Editing an antibody Fv against a bacterial histidine kinase

The target is a sensory transduction histidine kinase from Rhodospirillales, and the sequence used here may be just one domain of it.

Target sequence: MVAALMDVIPHPIFFKGRDGRYLGCNSHFCQMLGYGYEEVVGKTVFEIAPSNLAQVYHEADLKLMEAGGTQCYASSVKYGDGLTRRGVFFKSVFHDKDGAPAGLVGMFYPMEFMLHVIDM

Starting Fv: VH: QVQLQQSGPEVVKPGASVKMSCKASGYTGTRYRIHWVRQKPGQGLDWIGYIRIAGGNLDYDEKFKGKATLTSDTSTSTAYMELSSLRSEDTAVYYCARGLGDSPRDDVLGYWGQGTLVTVSS VL: DIVMTQSPDSLAVSLGERVTMNCKSSQSLLLTYDKKNLLAWYQQKPGQSPKLLIYWASTRHSGVPDRFSGSGSGTDFTLTISSVQAEDVAVYYCQQDYNGPTFGGGTKLEIK

In silico complex, binder last:
């Protein structure tokens, strides 16, 4: 159910623990970066993204985990094809069964998708 | 022991294209990046770009977009670079290089090929 | 683009002298997450491919003689050869890998 739901959403989705390591992602996230699922899980963003962008994402994640709730901001992602694309990150803190913050879930919404929908 | 064997020297006329290869051996794996670096006669090192053999993930320095095309063949652990519309100022040694380990952040270039001399002359 | 500026362009010293050469980046290379400076040093002897000497600003690559050391942080970095040997005649390049690798212009070391 959860895995099928994650892939029905046509955008890159990812999960991180409080240690900043990827807990999982959907197939669209893997396709965006050109990495297999097993190559992503357990890594930090500094191990898969350019260091300058990874620092931006890491700093945003620290603010989100500190403040709680949700976060939305414009940024860029370097795709596996070598092109950097603009879009919006949507991120939320998730909690464990005891109500403590356990990590974050995020989605990247590319501006290219927005332009494609408009042209329809 | 990791070795990067590059294809032999090329002598071509202006306007031509050349495709060179970089074959990795002594290490079975395709998750690492193969970087390409140009060195013109008597000059320093210019980073061109990289390709990750397994996924085809690539990047170019801006000044080489449209000039260099990077491809790979996973089955042979080989990276390729094609240079197009060659001019005399493209005469250089072209190196391939790889990081020290298999870590994704490992763009510290610990292994270097012997270089491929490309000479563009009329 | 991160611009790497090396100085001096060349230098000549006597055998056994201590040599320093500098590399400056246009942006900080310090990754605050793990406190690594993403800066490497390479040696290129005449007619040879470059050879890695130092990475993460100060970590000596295996097999590199102890007379080579690196220091610095952020934007300013130094390569030091404590007692220059004849075989150290080469061009030395710094390289950042913080954002799209770029090389400095090199420092040529010669023996007087």
């Amino acid at each position: 159910m959860v895995a099928a739901l994650m892939d029905v959403i046509p955008h890159p989705i990812f999960f991180k623990g409080r240690d900043g390591r990827y807990l999982g992602c959907n197939s669209h996230f893997c396709q965006m970066l050109g990495y297999g699922y097993e190559e992503v899980v357990g890594k930090t963003v500094f191990e898969i993204a350019p260091s300058n962008l990874a620092q931006v994402y890491h700093e945003a994640d620290l603010k989100l985990m500190e403040a709680g709730g949700t976060q939305c901001y414009a940024s860029s992602v370097k795709y596996g094809d070598g092109l950097t694309r603009r879009g919006v990150f949507f991120k939320s803190v998730f909690h464990d069964k005891d109500g403590a913050p356990a990590g974050l879930v995020g989605m990247f919404y590319p501006m290219e998708f927005m332009l494609h929908v408009i042209d329809m | 022991q990791v070795q990067l064997q590059q294809s032999g020297p090329e002598v071509v006329k202006p306007g031509a294209s050349v495709k060179m290869s970089c074959k990795a051996s002594g290490y079975t794996g395709t998750r690492y990046r193969i970087h390409w670096v140009r060195q013109k006669p008597g000059q320093g090192l210019d980073w061109i770009g990289y390709i990750r053999i397994a996924g085809g993930n690539l990047d170019y320095d801006e000044k080489f977009k449209g000039k260099a095309t990077l491809t790979s063949d996973t089955s042979t652990s080989t990276a390729y670079m094609e240079l197009s519309s060659l001019r005399s100022e493209d005469t250089a040694v072209y190196y391939c290089a790889r990081g020290l380990g298999d870590s994704p952040r490992d763009d510290v270039l610990g292994y270097w090929g012997q270089g491929t001399l490309v000479t563009v002359s009329s | 683009d991160i611009v790497m500026t090396q100085s001096p362009d060349s230098l000549a010293v006597s055998l056994g002298e201590r040599v320093t050469m500098n590399c400056k980046s246009s942006q900080s290379l310090l990754l605050t997450y793990d406190k690594k400076n993403l800066l490497a040093w390479y040696q290129q002897k005449p007619g040879q491919s470059p050879k890695l000497l130092i990475y993460w600003a100060s970590t000596r690559h295996s097999g590199v003689p102890d007379r080579f050391s690196g220091s610095g942080s952020g934007t300013d970095f130094t390569l030091t050869i404590s007692s220059v040997q004849a075989e150290d005649v080469a061009v030395y390049y710094c390289q950042q890998d913080y954002n799209g690798p770029t090389f400095g212009g090199g420092t040529k070391l010669e023996i007087k």

The site includes helical residues such as F46, E47, S51, N52 and Q55, strand residue K78, and loops carrying G34, Y35 and G80. Numbering runs sequentially along each chain and follows no antibody scheme. All structures and binding changes here are computed, and none has been checked by measurement. Each variant is compared with the parent, the best design so far.

1. Light-chain Y33W enlarges a CDR-L1 tyrosine that rests against target F46 and H58. With this edit, the binder likely ranks below the parent. The variant has no reliable pose, so its contacts are unknown, but the bulkier indole may not fit where the tyrosine does.

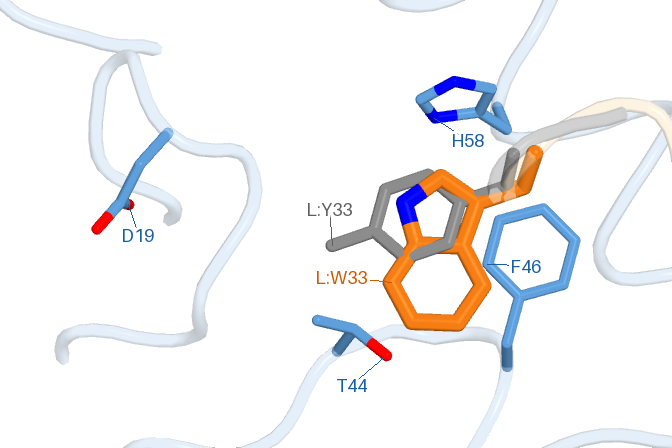
Light-chain Y33W near target F46 and H58, with the old side chain gray, the new one orange and target residues blue. Each close-up shows one of several predicted models, with close polar atoms joined by dashes; some don't hold up in repeat predictions, and the text doesn't count them.

2. Light-chain L31V shortens a CDR-L1 leucine that lies against target F46, S51 and Q55. The edit is predicted to leave affinity about unchanged. Valine reaches only F46, which suggests that nonpolar contact with this ring is the main job of the position. The parent keeps its leucine.

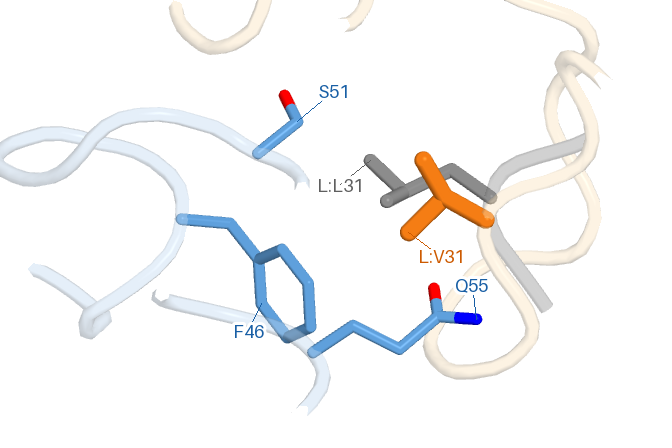
Light-chain L31V with target F46, S51 and Q55.

3. Heavy-chain L58T comes together with light-chain Y33W. The CDR-H2 leucine makes backbone hydrogen bonds with target G80 and G82 and touches D81, while the tyrosine meets target F46 and H58. The computed call on binding is unfavorable. No dependable pose emerges, and since Y33W is a setback by itself, we learn little about threonine.

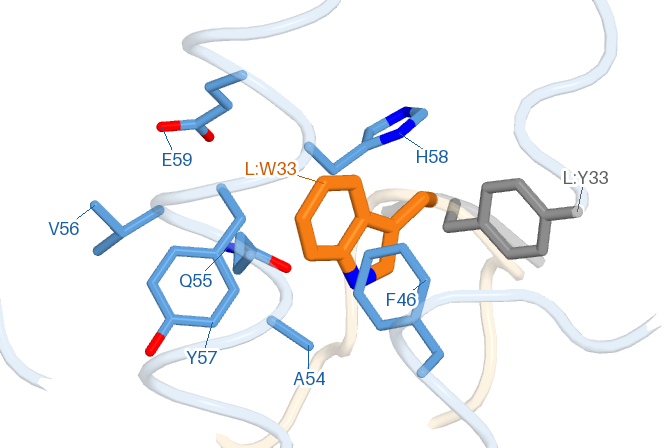
Light-chain Y33W near target F46 and H58, with the variant laid onto the parent's pose.

4. Light-chain L30F/L31A changes a leucine that grazes target Q55 and its neighbor, which sits against target F46, S51 and Q55. The binder likely ranks far below the parent. Its placement is uncertain. Alanine may be too short to cover F46, or phenylalanine may disturb the loop, and this pair cannot tell us which.

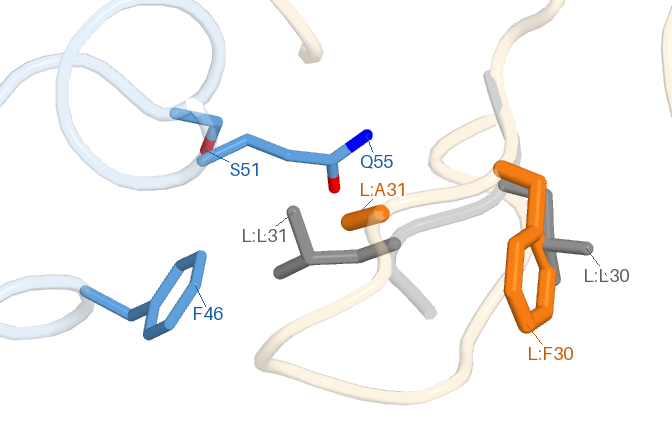
Light-chain L30F/L31A near target F46, S51 and Q55, with the variant laid onto the parent's pose.

5. Heavy-chain R52E/D59Q alters the charges of CDR-H2. The arginine forms a salt bridge with target E39, hydrogen-bonds to the G34 backbone and leans on Y35, while the aspartate pairs with target K78. The edits lower predicted affinity, and no clear pose is found. Glutamate would face a like charge and glutamine cannot form a salt bridge, so either could contribute.

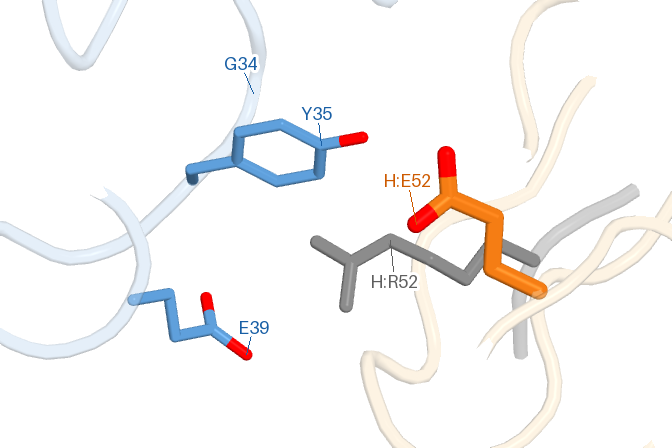
Heavy-chain R52E with target G34, Y35 and E39.

6. Heavy-chain D59E adds a methylene to the acid that pairs with target K78. The predicted effect on binding is unfavorable. Both the salt bridge and the packing against K78 survive, so the contacts do not explain the result. Perhaps the longer, more flexible side chain costs more to hold in place.

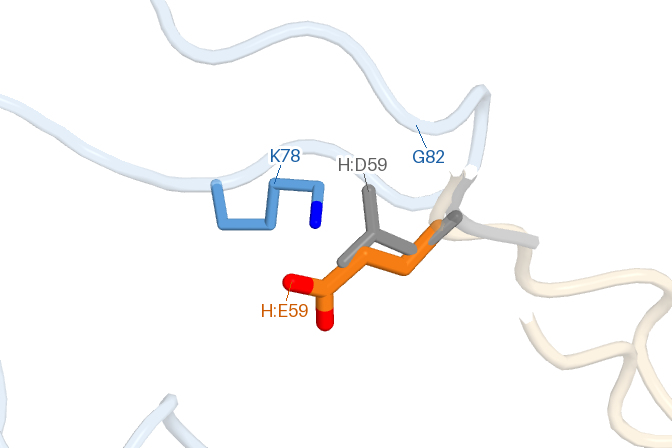
Heavy-chain D59E with target K78 and G82.

7. Light-chain Y98F/N99D edits CDR-L3, where the tyrosine contacts target S51 and N52 and hydrogen-bonds to Q55, and the asparagine touches target N52. The binder likely ranks above the parent, and this variant takes its place. F98 gives up S51 and Q55 but stays on N52 and makes a backbone hydrogen bond with it. D99 also touches N52, and light-chain T32 now packs against target Q55. The loops may sit better on this helix, though neither edit can be credited alone.

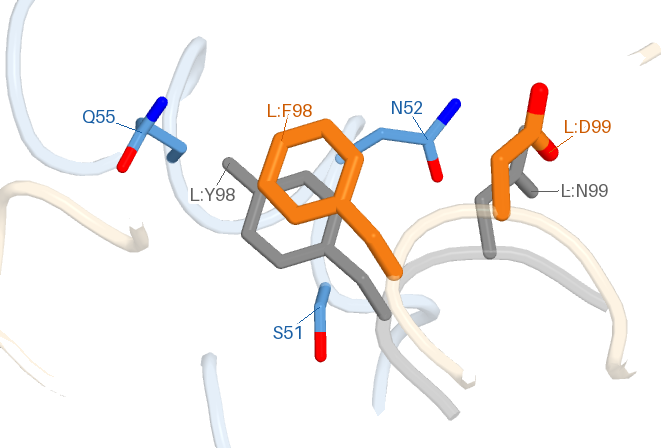
Light-chain Y98F/N99D with target S51, N52 and Q55.

8. Light-chain L31F/D99Q replaces the leucine on target F46, S51 and Q55 and the aspartate beside target N52. Predicted affinity drops sharply. There is no trustworthy pose to inspect. Both side chains grow, so crowding is plausible, but the loss of charge could also matter.

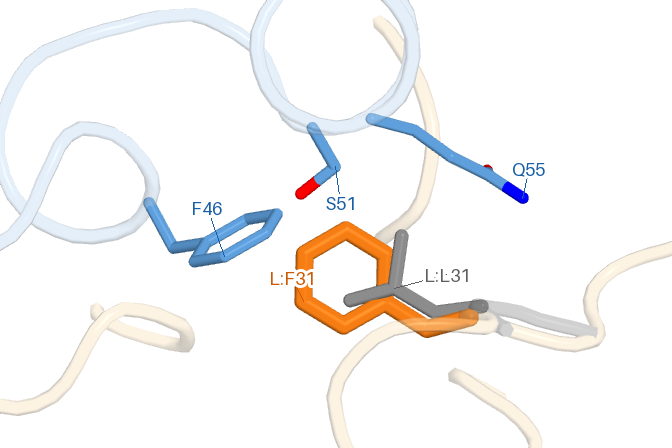
Light-chain L31F with target F46, S51 and Q55.

9. Heavy-chain R52I puts a branched hydrocarbon in place of the arginine that engages target G34, Y35 and E39. The computed verdict on binding is unfavorable. Isoleucine only brushes Y35, the salt bridge and hydrogen bond are gone, and heavy-chain N57 stops packing against target G34. Together with variant 5, this suggests that the position needs arginine's reach and positive charge.

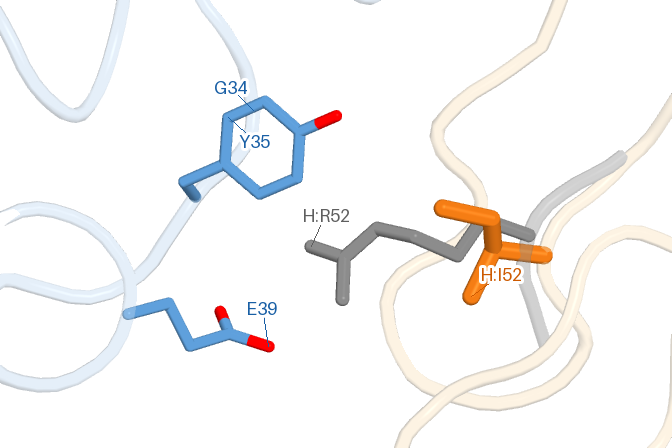
Heavy-chain R52I with target G34, Y35 and E39.

10. Light-chain L31F is now the only edit, again replacing the leucine against target F46, S51 and Q55. The binder likely ranks below the parent. Phenylalanine keeps those partners, but its surroundings shift. Light-chain F98 gains contact with target S51 and loses its backbone bond to N52, light-chain T32 loses a hydrogen bond to target E59, and heavy-chain P104 leaves target E47. The larger ring may be nudging nearby loops out of position.

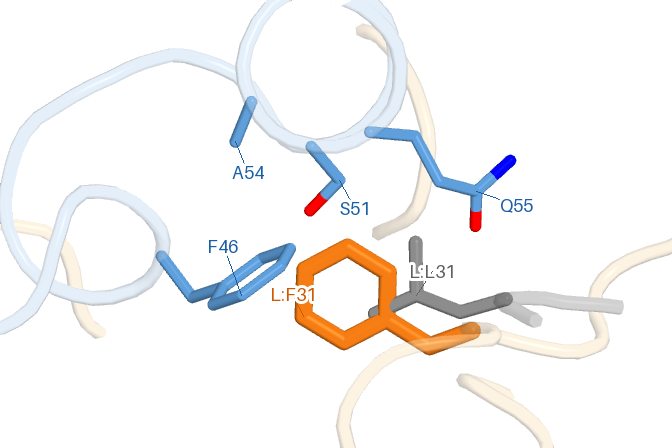
Light-chain L31F with target F46, S51, A54 and Q55.

11. Light-chain L31R brings a long, charged side chain to the same spot on target F46, S51 and Q55. The edit lowers modelled affinity. Arginine touches only F46, but so does the tolerated valine, so lost contacts are not a sufficient explanation. The likelier cost is a charge placed against a nonpolar surface with no partner.

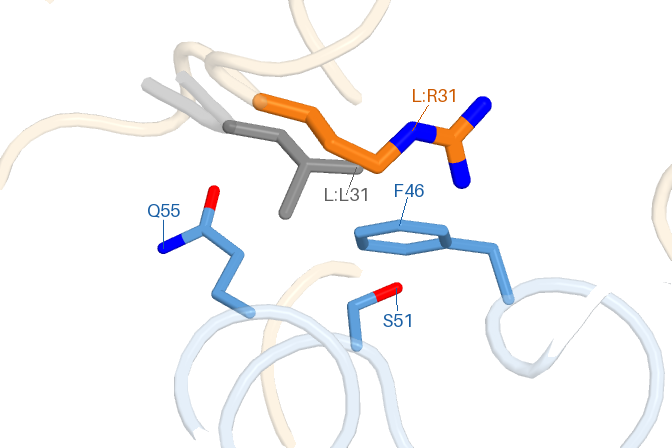
Light-chain L31R with target F46, S51 and Q55.

12. Heavy-chain R105N changes a CDR-H3 arginine that only skims target F46 and S51. The predicted effect on binding is neutral, and the parent stays. Asparagine makes no lasting contact with the target, so the arginine's light touch probably contributes little.

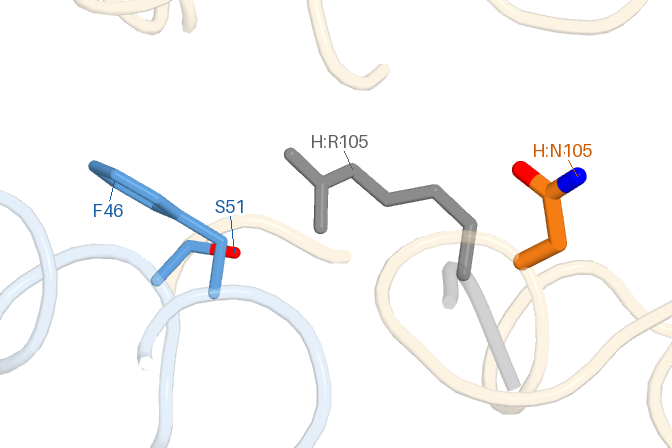
Heavy-chain R105N with target F46 and S51.

13. Light-chain P101S replaces a CDR-L3 proline that has no persistent contact with the target. The binder likely ranks far above the parent, and the edit is carried forward. Serine makes no steady contact either. However, heavy-chain R33 gains a hydrogen bond to target Y35 and heavy-chain S103 settles against target E47, while heavy-chain L58 loses its backbone bond to target G82. The effect seems indirect: removing proline's rigid ring may let the loops or the two chains adjust.

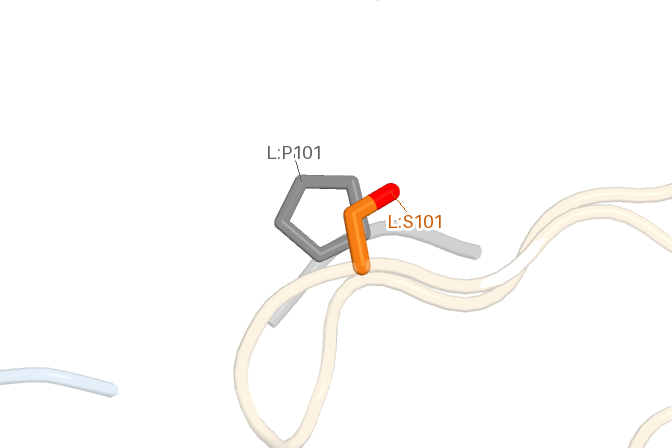
Light-chain P101S, with no target residue close enough to be drawn.

14. Heavy-chain L58V is paired with light-chain D97R. The leucine has a backbone bond to target G80 and touches D81, and the aspartate just reaches target S51. Predicted affinity rises, making this the new parent. V58 keeps those contacts and restores the backbone bond to target G82. R97 still only grazes S51, and light-chain D99 loses a hydrogen bond to target N52. Valine's preference for extended backbone may help, as may a positive charge near this fairly acidic site, but the two edits are not separated.

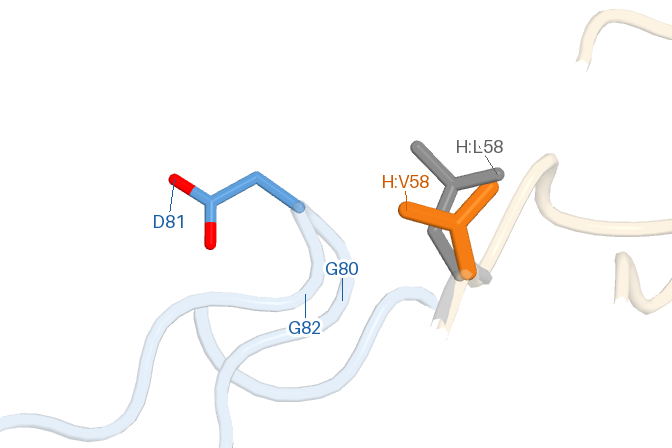
Heavy-chain L58V with target G80, D81 and G82.

15. Light-chain L31E/D99N makes the leucine on target F46, S51 and Q55 an acid and returns the aspartate on target N52 to asparagine. The computed call on binding is unfavorable. E31 touches F46 and hydrogen-bonds to S51, and N99 stays on N52. Light-chain F98 gains packing and a backbone bond with target S51, but light-chain T32 loses its hydrogen bond to target Q55. The new bonds may not repay the cost of a charge beside F46, though D99N could share the responsibility.

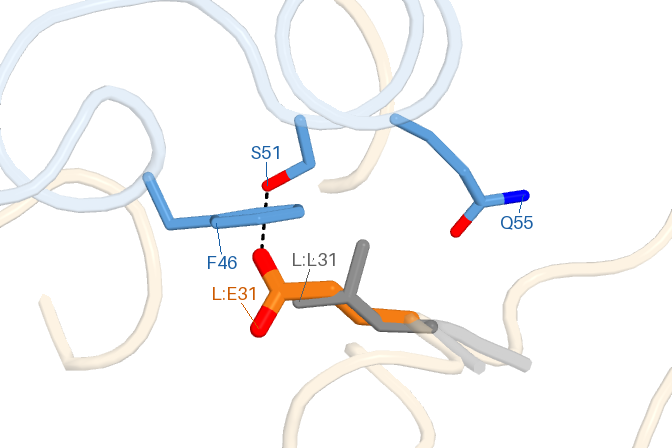
Light-chain L31E with target F46, S51 and Q55.

16. Heavy-chain G55A comes with light-chain F98I. The glycine lies just within reach of target G34, and the phenylalanine packs against target N52 and bonds to its backbone. The binder likely ranks far below the parent. A55 now packs against G34, I98 keeps the backbone bond while packing against target S51, and light-chain D99 regains its hydrogen bond to N52. These contacts do not account for the drop. The heavy-chain turn may need glycine's flexibility, or light-chain position 98 may need a ring.

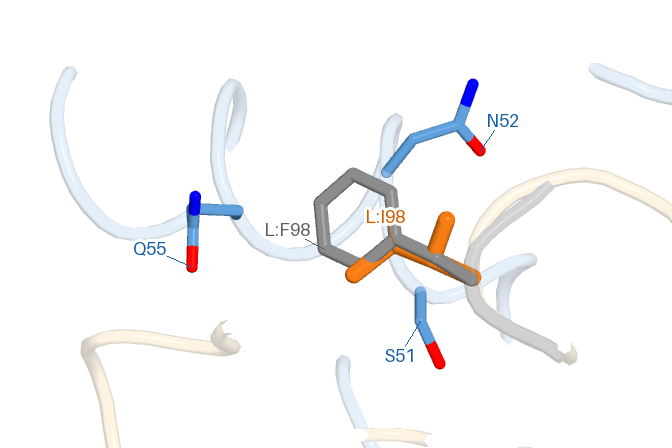
Light-chain F98I with target S51, N52 and Q55.

17. Heavy-chain S103G is combined with light-chain D99N. The serine rests on target E47 and the aspartate on target N52. Predicted affinity falls steeply. Glycine scarcely reaches E47, while N99 remains on N52. Heavy-chain R33 loses its hydrogen bond to target Y35 and light-chain L31 leaves target S51, although light-chain T32 gains a hydrogen bond to target E59. Glycine may loosen CDR-H3, but D99N is never tested alone and could contribute.

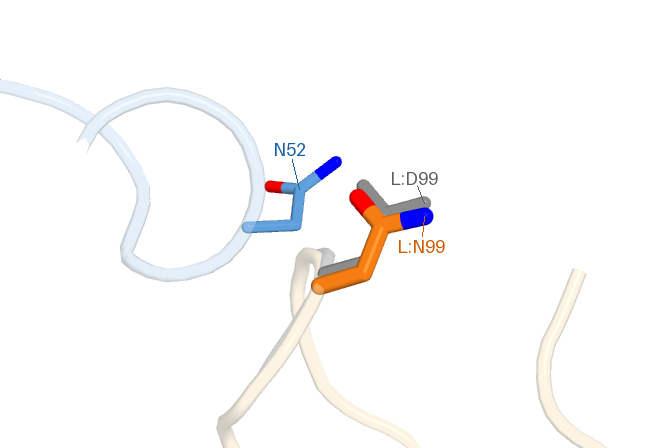
Light-chain D99N with target N52.

The best design overall is variant 14, which carries heavy-chain L58V and light-chain D97R/Y98F/N99D/P101S. It is predicted to bind far better than the starting Fv, and its interface is modelled with confidence.

Final Fv: VH: QVQLQQSGPEVVKPGASVKMSCKASGYTGTRYRIHWVRQKPGQGLDWIGYIRIAGGNVDYDEKFKGKATLTSDTSTSTAYMELSSLRSEDTAVYYCARGLGDSPRDDVLGYWGQGTLVTVSS VL: DIVMTQSPDSLAVSLGERVTMNCKSSQSLLLTYDKKNLLAWYQQKPGQSPKLLIYWASTRHSGVPDRFSGSGSGTDFTLTISSVQAEDVAVYYCQQRFDGSTFGGGTKLEIK

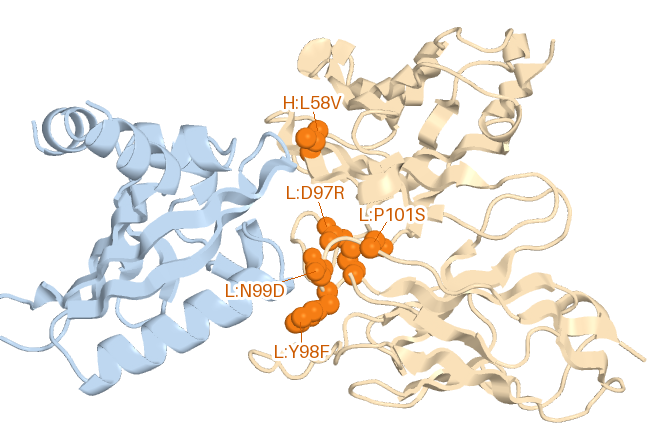
The final complex, with the target pale blue, the binder pale orange and side chains that differ from the start as orange spheres.

On the heavy-chain side, the predictions favor matched charges and backbone pairing. That means R52 for target E39 and G34, the short acid D59 for target K78, and V58 running along target G80 to G82. Heavy-chain R33 and N57 add hydrogen bonds to the stretch from target L33 to Y35, and heavy-chain S103 and P104 rest on target E47.

On the light-chain side, they favor a modest aliphatic residue at position 31, leucine or valine, and tyrosine at 33 to cover target F46, with T32 hydrogen-bonding to target Q55. Light-chain F98 and D99 suit target N52 as a pair, and serine is preferred to proline at 101 even without steady target contact.

The predictions argue against an aromatic or charged residue at light-chain 31, tryptophan at light-chain 33, loss of the heavy-chain 52 arginine and a longer acid at heavy-chain 59. Light-chain L30F, L31A, F98I, D99N and D99Q and heavy-chain G55A, L58T, D59Q and S103G also call for caution, though each is seen only alongside another edit.